# Designing a minibinder for a DUF192 protein

The target is a DUF192 domain-containing protein from Alloalcanivorax marinus.

Target sequence: MGDPQRPVRVEVASTPEQRARGLMERDRLAADAGMLFRFDPPAPAEQGFYMYRTRIPLDIAFLDADGRILDIQTMTPCDSRVAVLCRVYRPGQGYHQALEVNAGYFQRHGIRPGDRVHPARGDTCR

Starting binder: METVRIERPESEEENAEFLARRARRRRDRLVRLIRAGKVTNAEQQVDNGLDLDDLRAALAVLAQ

A model of the two together, with the target as the first chain:
Amino acid sequence: MGDPQRPVRVEVASTPEQRARGLMERDRLAADAGMLFRFDPPAPAEQGFYMYRTRIPLDIAFLDADGRILDIQTMTPCDSRVAVLCRVYRPGQGYHQALEVNAGYFQRHGIRPGDRVHPARGDTCR
Amino acid sequence: METVRIERPESEEENAEFLARRARRRRDRLVRLIRAGKVTNAEQQVDNGLDLDDLRAALAVLAQ
Repeated sequence: MGDPQRPVRVEVASTPEQRARGLMERDRLAADAGMLFRFDPPAPAEQGFYMYRTRIPLDIAFLDADGRILDIQTMTPCDSRVAVLCRVYRPGQGYHQALEVNAGYFQRHGIRPGDRVHPARGDTCR
Repeated sequence: METVRIERPESEEENAEFLARRARRRRDRLVRLIRAGKVTNAEQQVDNGLDLDDLRAALAVLAQ
């Protein structure tokens, strides 16, 4: 079992525009960095993520309102120039948040459904 | 930039309840999709990392 609370430095995507861009066009993501997507209202089960214009493989954890991990998937870059042709990754239920990190991150650190993602107390990054 | 932390659940009992609810929800969705003839959506759920236990649970319900 992983012992420590593992910090991940995240950019937050809260607006529709921020969520749509996501990690598009990035050539790399630092080892303990990611992007936290927040949905208000929550995303329905039919809404998913795609890897359109995303250059690096990613892991995604879909989260409930309390930050509990509902599902984990590994996503690969989409080669299509047409977004609608890219595979859509869905957790099979509605979700309130999602956390994207480098592919392999969750497996390497023993992170599984049921684990909780929560804000670090006292952290300010501006 | 914010920092988040990823922790194991504090209570084994609460976590077991969470995982059981998750398993039932995933099973029931698969059953509904298959019964409705929505094979593509059920295949998507399996393709998106659904484990064999979820599939076995759905098949057991369908066999009733």

All structures and outcomes here are computed predictions, not laboratory measurements.

## Mutant 1

Q: Binder strand residue R5 lies against target Q5, P7 and A120 and pairs its backbone with H118. What does R5->H do to predicted affinity?

A: It leaves it about unchanged. Histidine keeps the pairing and hydrogen-bonds to target Q5, so the positive charge seems dispensable. The starting binder remains the best design so far.

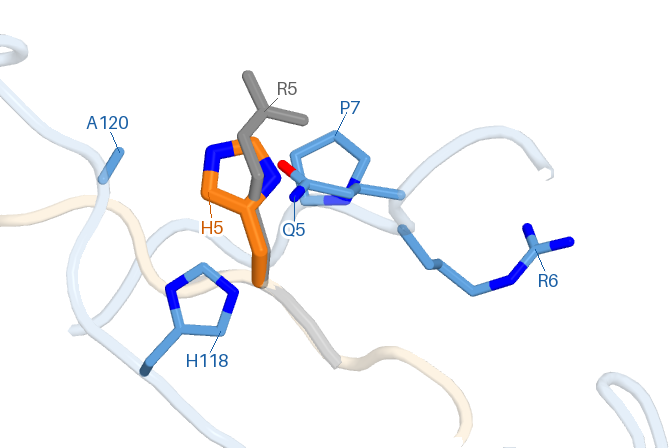
R5->H near target Q5, P7, H118 and A120, with the old side chain gray, the new one orange and the target blue. The close-ups each come from a single predicted structure, whose polar contacts are dashed; some don't hold up in repeat predictions, and the text doesn't count them.

## Mutant 2

Q: Binder V4 pairs its backbone with target V8 and touches V10, V117 and H118. Does predicted binding rise after V4->W?

A: No, it stays flat. Tryptophan also reaches target L36 and P119, but binder E2 loses its salt bridge to target R38, perhaps offsetting the gain.

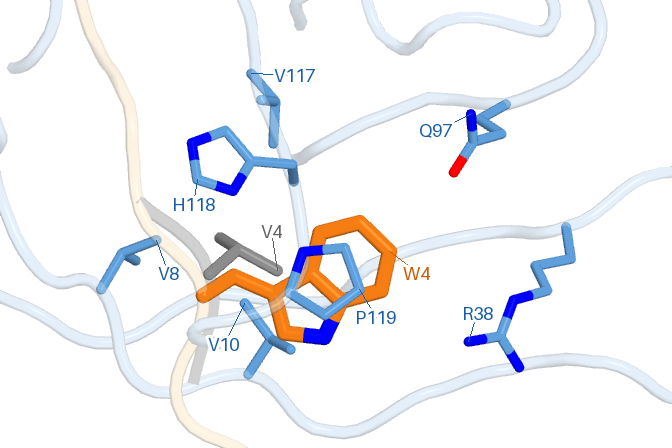
V4->W among target V8, V10, V117, H118 and P119.

## Mutant 3

Q: Besides V4, binder R8 touches target M1, R26 bonds to target D71 and P91, and N48 meets target Q73, R87 and Y89. Is V4->F/R8->K/R26->Y/N48->W tolerated without loss of predicted affinity?

A: No, predicted affinity is lost and the changes are dropped. F4 reaches target L36 and P119, and K8 forms a salt bridge with D115. However, Y26 trades the D71 salt bridge for a hydrogen bond, and W48 only grazes R90. No single change can be blamed.

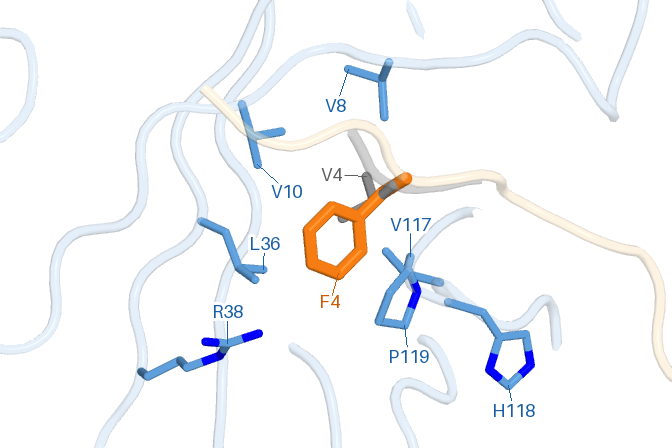
V4->F among target V8, V10, L36, V117 and P119.

## Mutant 4

Q: Binder E2 pairs its backbone with target V10, touches V12 and forms a salt bridge with R38. Would E2->L strengthen the modelled grip?

A: No, it stays roughly where it was. Leucine gives up the salt bridge but keeps the pairing and rests on both valines.

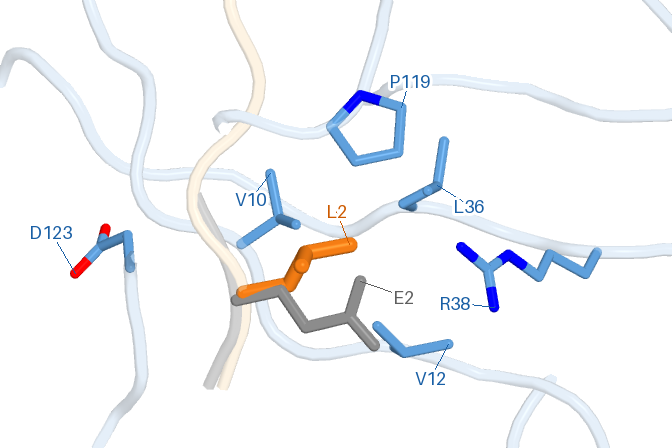
E2->L near target V10, V12 and R38.

## Mutant 5

Q: Binder strand residue E7 hydrogen-bonds to target Q5 and H118 and pairs its backbone with R116. Is E7->L deleterious to predicted binding?

A: No, it is neutral. Leucine still lies against Q5 and H118, and its backbone bonds to target P4 and R116. The glutamate's side-chain bonds appear replaceable.

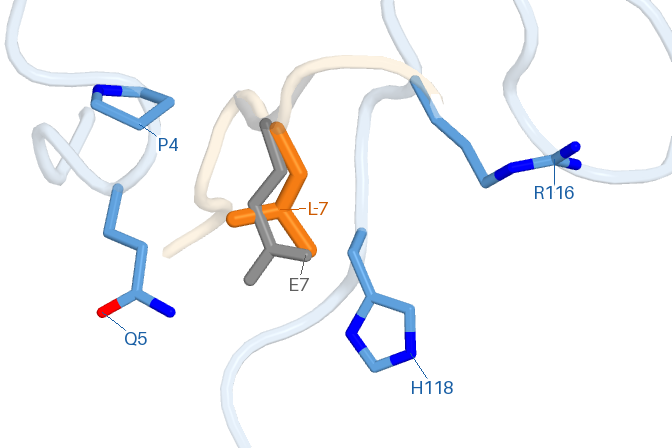
E7->L near target P4, Q5, R116 and H118.

## Mutant 6

Q: Binder E2 contacts target V10, V12 and R38. Is E2->S expected to make the binder stickier?

A: No, predicted binding is about unchanged. Serine keeps only the backbone bond to V10. Together with the leucine result, this suggests the backbone matters more here than the side chain.

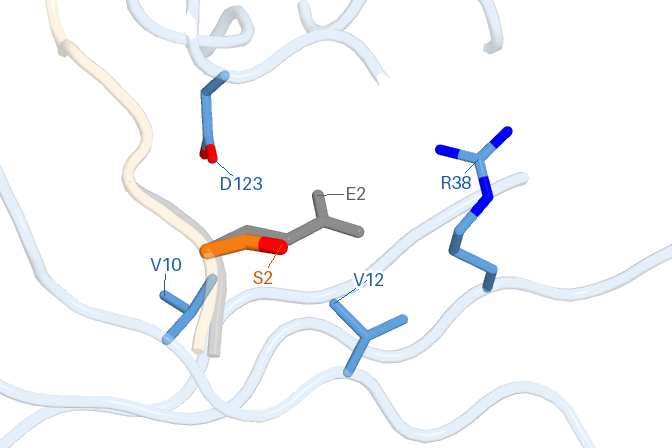
E2->S near target V10, V12 and R38.

## Mutant 7

Q: Binder loop residue R8 touches target M1. What does R8->H do to predicted affinity?

A: It makes little difference. Histidine hydrogen-bonds to target D115 instead, while a few helix contacts fade, so this loop seems to accept another polar residue.

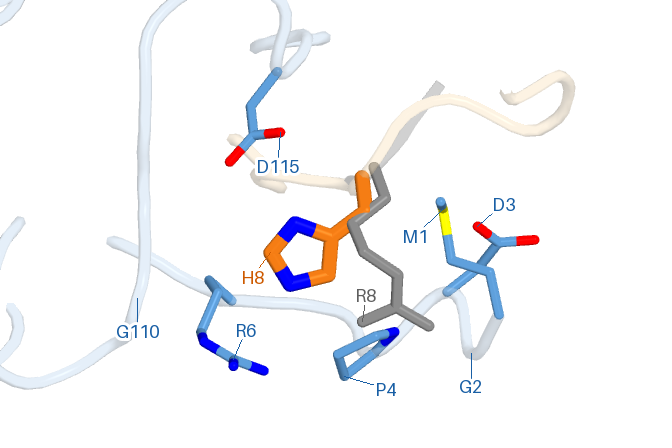
R8->H near target M1, G110 and D115.

## Mutant 8

Q: N48, in the binder's second helix, hydrogen-bonds to target Q73 and R87 and touches Y89. Does predicted binding rise after N48->I?

A: No, it stays level. Isoleucine makes no lasting contact, though binder D47 gains a salt bridge to target R87. The asparagine's contacts are probably not essential.

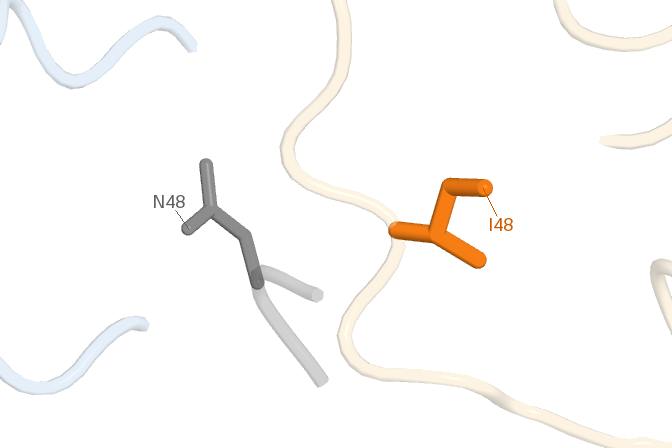
N48->I, with the old binder overlaid on the new pose and no target residue near enough to draw.

## Mutant 9

Q: Binder R5 contacts target Q5, P7, H118 and A120. Is R5->K tolerated in the prediction?

A: Yes, with predicted affinity about unchanged. Lysine leaves Q5 and P7 but keeps A120 and the backbone bond to H118, the likely common thread with histidine.

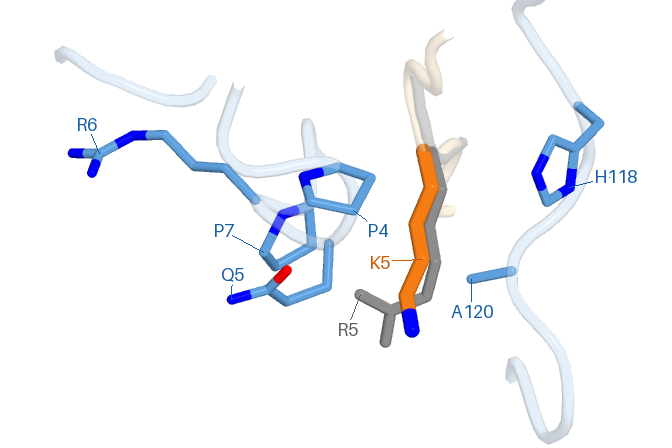
R5->K near target Q5, P7, H118 and A120.

## Mutant 10

Q: F18, in the binder's first helix, rests on target R68, L70 and G114. Would F18->H strengthen the modelled grip?

A: No, it weakens it greatly, and no reliable bound arrangement emerges. A smaller, more polar ring probably suits the greasy surface around L70 poorly. F18 stays.

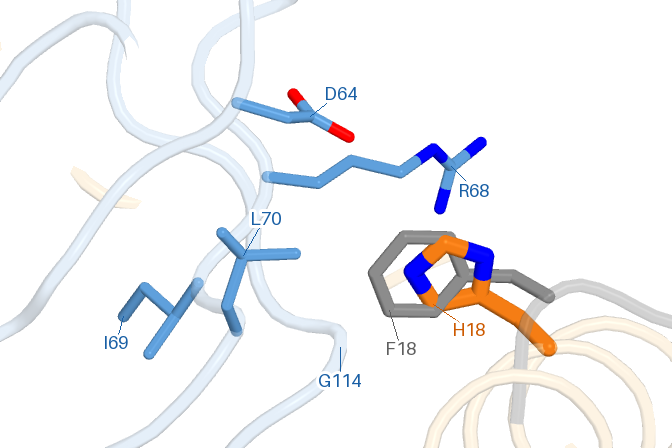
F18->H near target R68, L70 and G114.

## Mutant 11

Q: Binder helix residue R22 forms a salt bridge with target D71, bonds to the L70 backbone and touches P113. Is R22->E deleterious to predicted binding?

A: No, it is advantageous, giving a new best design so far. Glutamate touches target L70 and hydrogen-bonds to Q93, and binder R26 shifts from target D71 and P91 to G92 and Q93. That rearrangement may help, but the contacts do not clearly explain the gain.

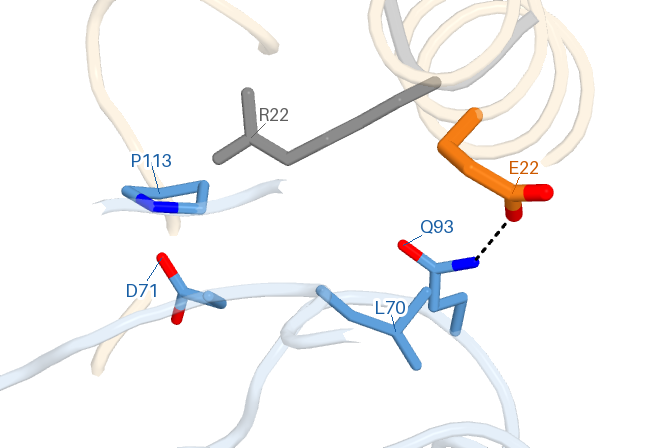
R22->E near target L70, D71, Q93 and P113.

## Mutant 12

Q: In the starting model, binder strand residue I6 nestles against target I111 and V117 and pairs its backbone with R6. Is I6->E expected to make the binder stickier?

A: No, it is predicted to be far less sticky, with no dependable placement on the target. Burying a charge among hydrophobic side chains is the likely cost. I6 stays.

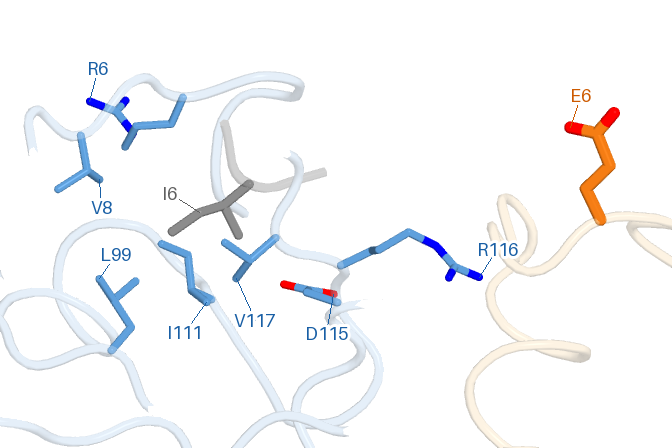
I6->E overlaid on the earlier pose, near target V8, L99, I111 and V117.

## Mutant 13

Q: Binder loop residue L50 has no consistent target contact. What does L50->F do to predicted affinity?

A: It raises it, and the change is carried forward. The ring settles on target G92, whose lack of a side chain may let a flat group approach closely. Binder R29 also engages G92 as R26 withdraws, and R8 bonds to the target G110 backbone.

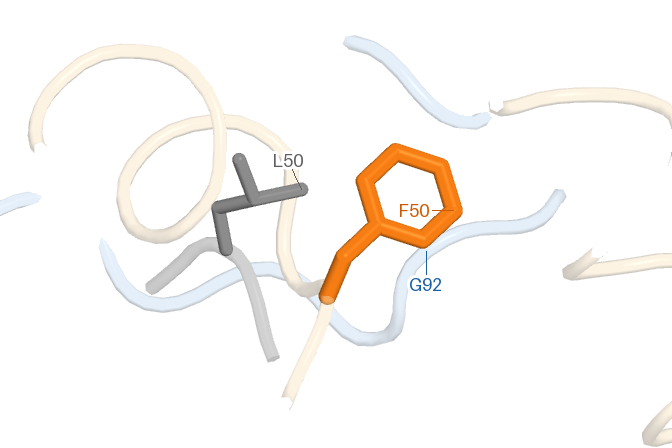
L50->F beside target G92.

## Mutant 14

Q: Binder E22 contacts target L70 and Q93, R25 and Q45 make no stable contact, and N48 only brushes target R90 and G92. Does predicted binding rise after E22->R/R25->T/Q45->L/N48->E?

A: Yes, it rises, and all four changes enter the best design so far. R22 regains target D71, P113 and the L70 backbone. T25 touches Q93, E48 bonds backbone to backbone with G92, and L45 stays clear of the target. The credit cannot be divided, but the best residue at position 22 may depend on its neighbors.

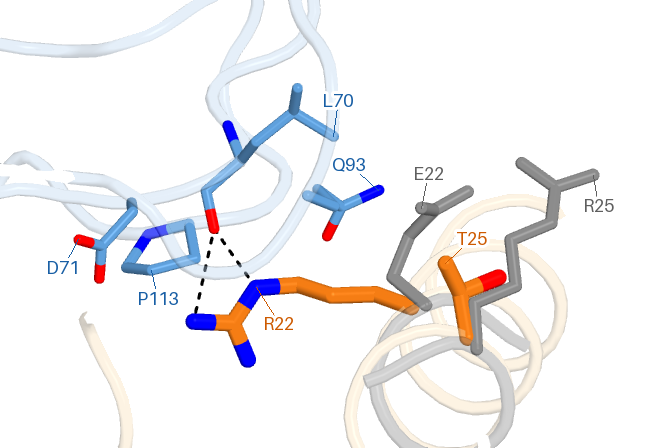
E22->R/R25->T near target L70, D71, Q93 and P113.

## Mutant 15

Q: Binder R8 bonds to target G110, R22 holds target L70, D71 and P113, G49 skims target Q73 and R90 to G92, and F50 covers G92. Is R8->D/R22->L/G49->Q/F50->H tolerated in the prediction?

A: No, predicted affinity falls sharply and the changes are dropped. D8 sits near the like-charged target D115, L22 retains only L70, Q49 touches Q73 and H50 loses contact. Repulsion and lost polar bonds may both contribute, but neither is isolated.

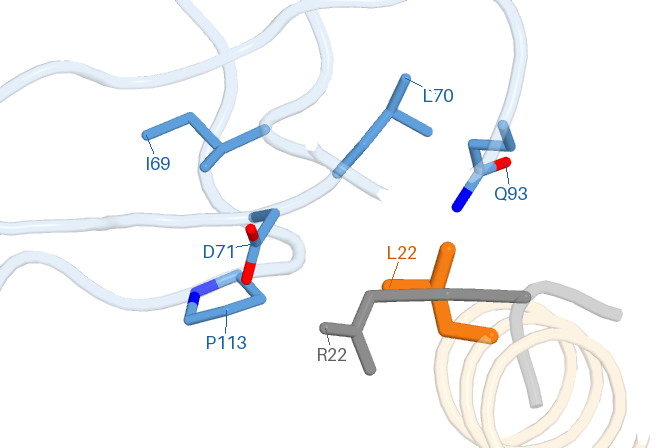
R22->L near target L70, D71 and P113.

## Mutant 16

Q: Binder F18 lies on target R68, L70 and G114. Would F18->Q strengthen the modelled grip?

A: No, it weakens it severely, leaving the binder's position uncertain. Like histidine, glutamine is polar, which suggests this patch needs a large nonpolar side chain.

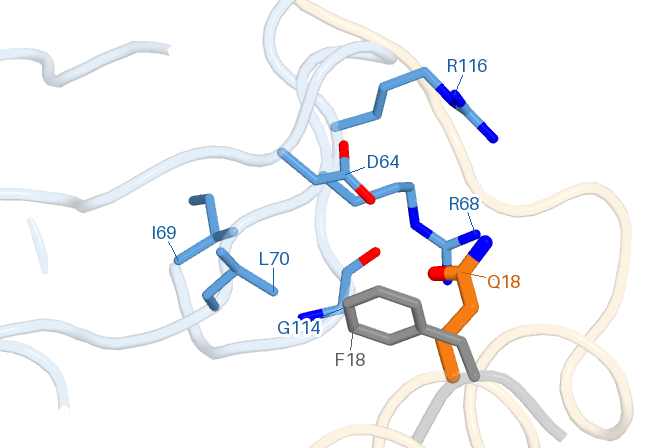
F18->Q overlaid on the earlier pose, near target R68, L70 and G114.

## Mutant 17

Q: The binder's terminal M1 lies along target R9, V10 and E11. Is M1->Q deleterious to predicted binding?

A: No, it is neutral. Glutamine touches only V10, so the other contacts probably add little. M1 stays.

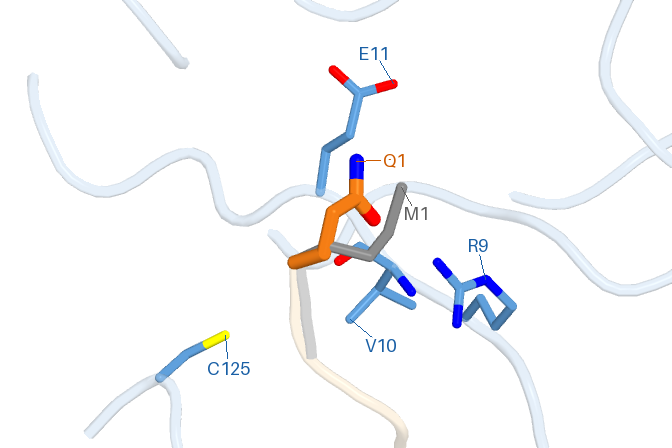
M1->Q near target R9, V10 and E11.

## Mutant 18

Q: Binder F50 covers target G92. Is F50->H expected to make the binder stickier?

A: No, predicted binding is much the same, and F50 stays. Histidine also rests on G92, although binder E48 loses its backbone bond there. A flat ring may suffice, and this change alone does not reproduce the drop in mutant 15.

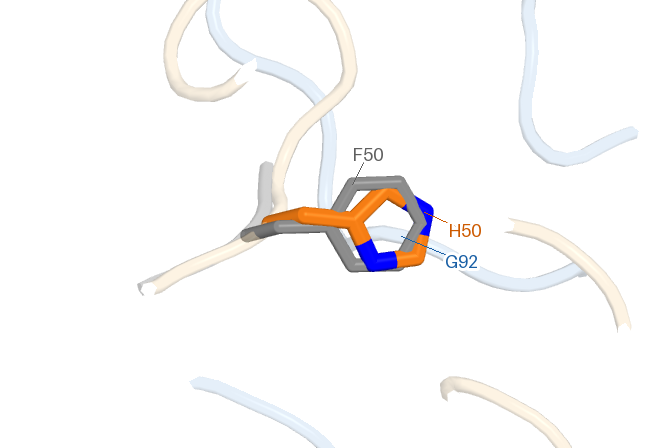
F50->H beside target G92.

## The best design

Mutant 14 is the overall best, with a confidently modelled interface and far better predicted binding than the start. Its net changes are R25->T/Q45->L/N48->E/L50->F.

Final binder: METVRIERPESEEENAEFLARRARTRRDRLVRLIRAGKVTNAEQLVDEGFDLDDLRAALAVLAQ

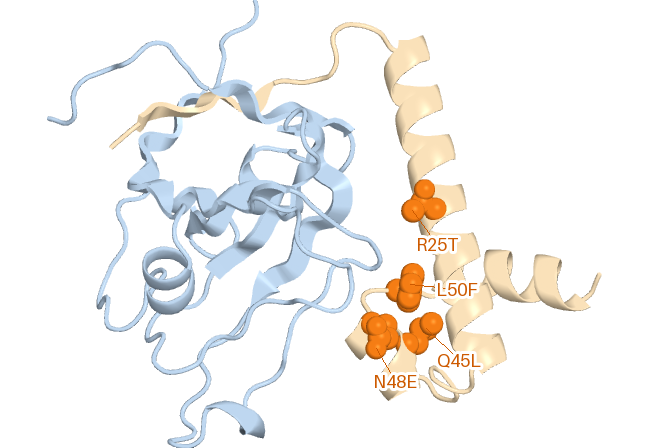
The final complex, with the target pale blue, the binder pale orange and side chains that differ from the start as orange spheres.

## What this target wants

The predictions favor a binder strand that pairs its backbone with target V8, V10, R116, H118 and A120, plus two hydrophobic anchors: binder I6 against target I111 and V117, and binder F18 against target R68, L70 and G114. Binder positions 1, 2, 4, 5 and 7 tolerate the single changes tried, and extra bulk at position 4 brings no predicted gain.

A flat ring at binder position 50, over target G92, is favored over leucine. Arginine at position 22, reaching target D71 and the L70 backbone, suits the final combination with T25, L45 and E48, although glutamate is preferred in the starting context.

The predictions argue most strongly against a negative charge at position 6 or a polar residue at position 18. An acidic residue at position 8, near target D115, is also suspect, though it is tested only alongside other changes.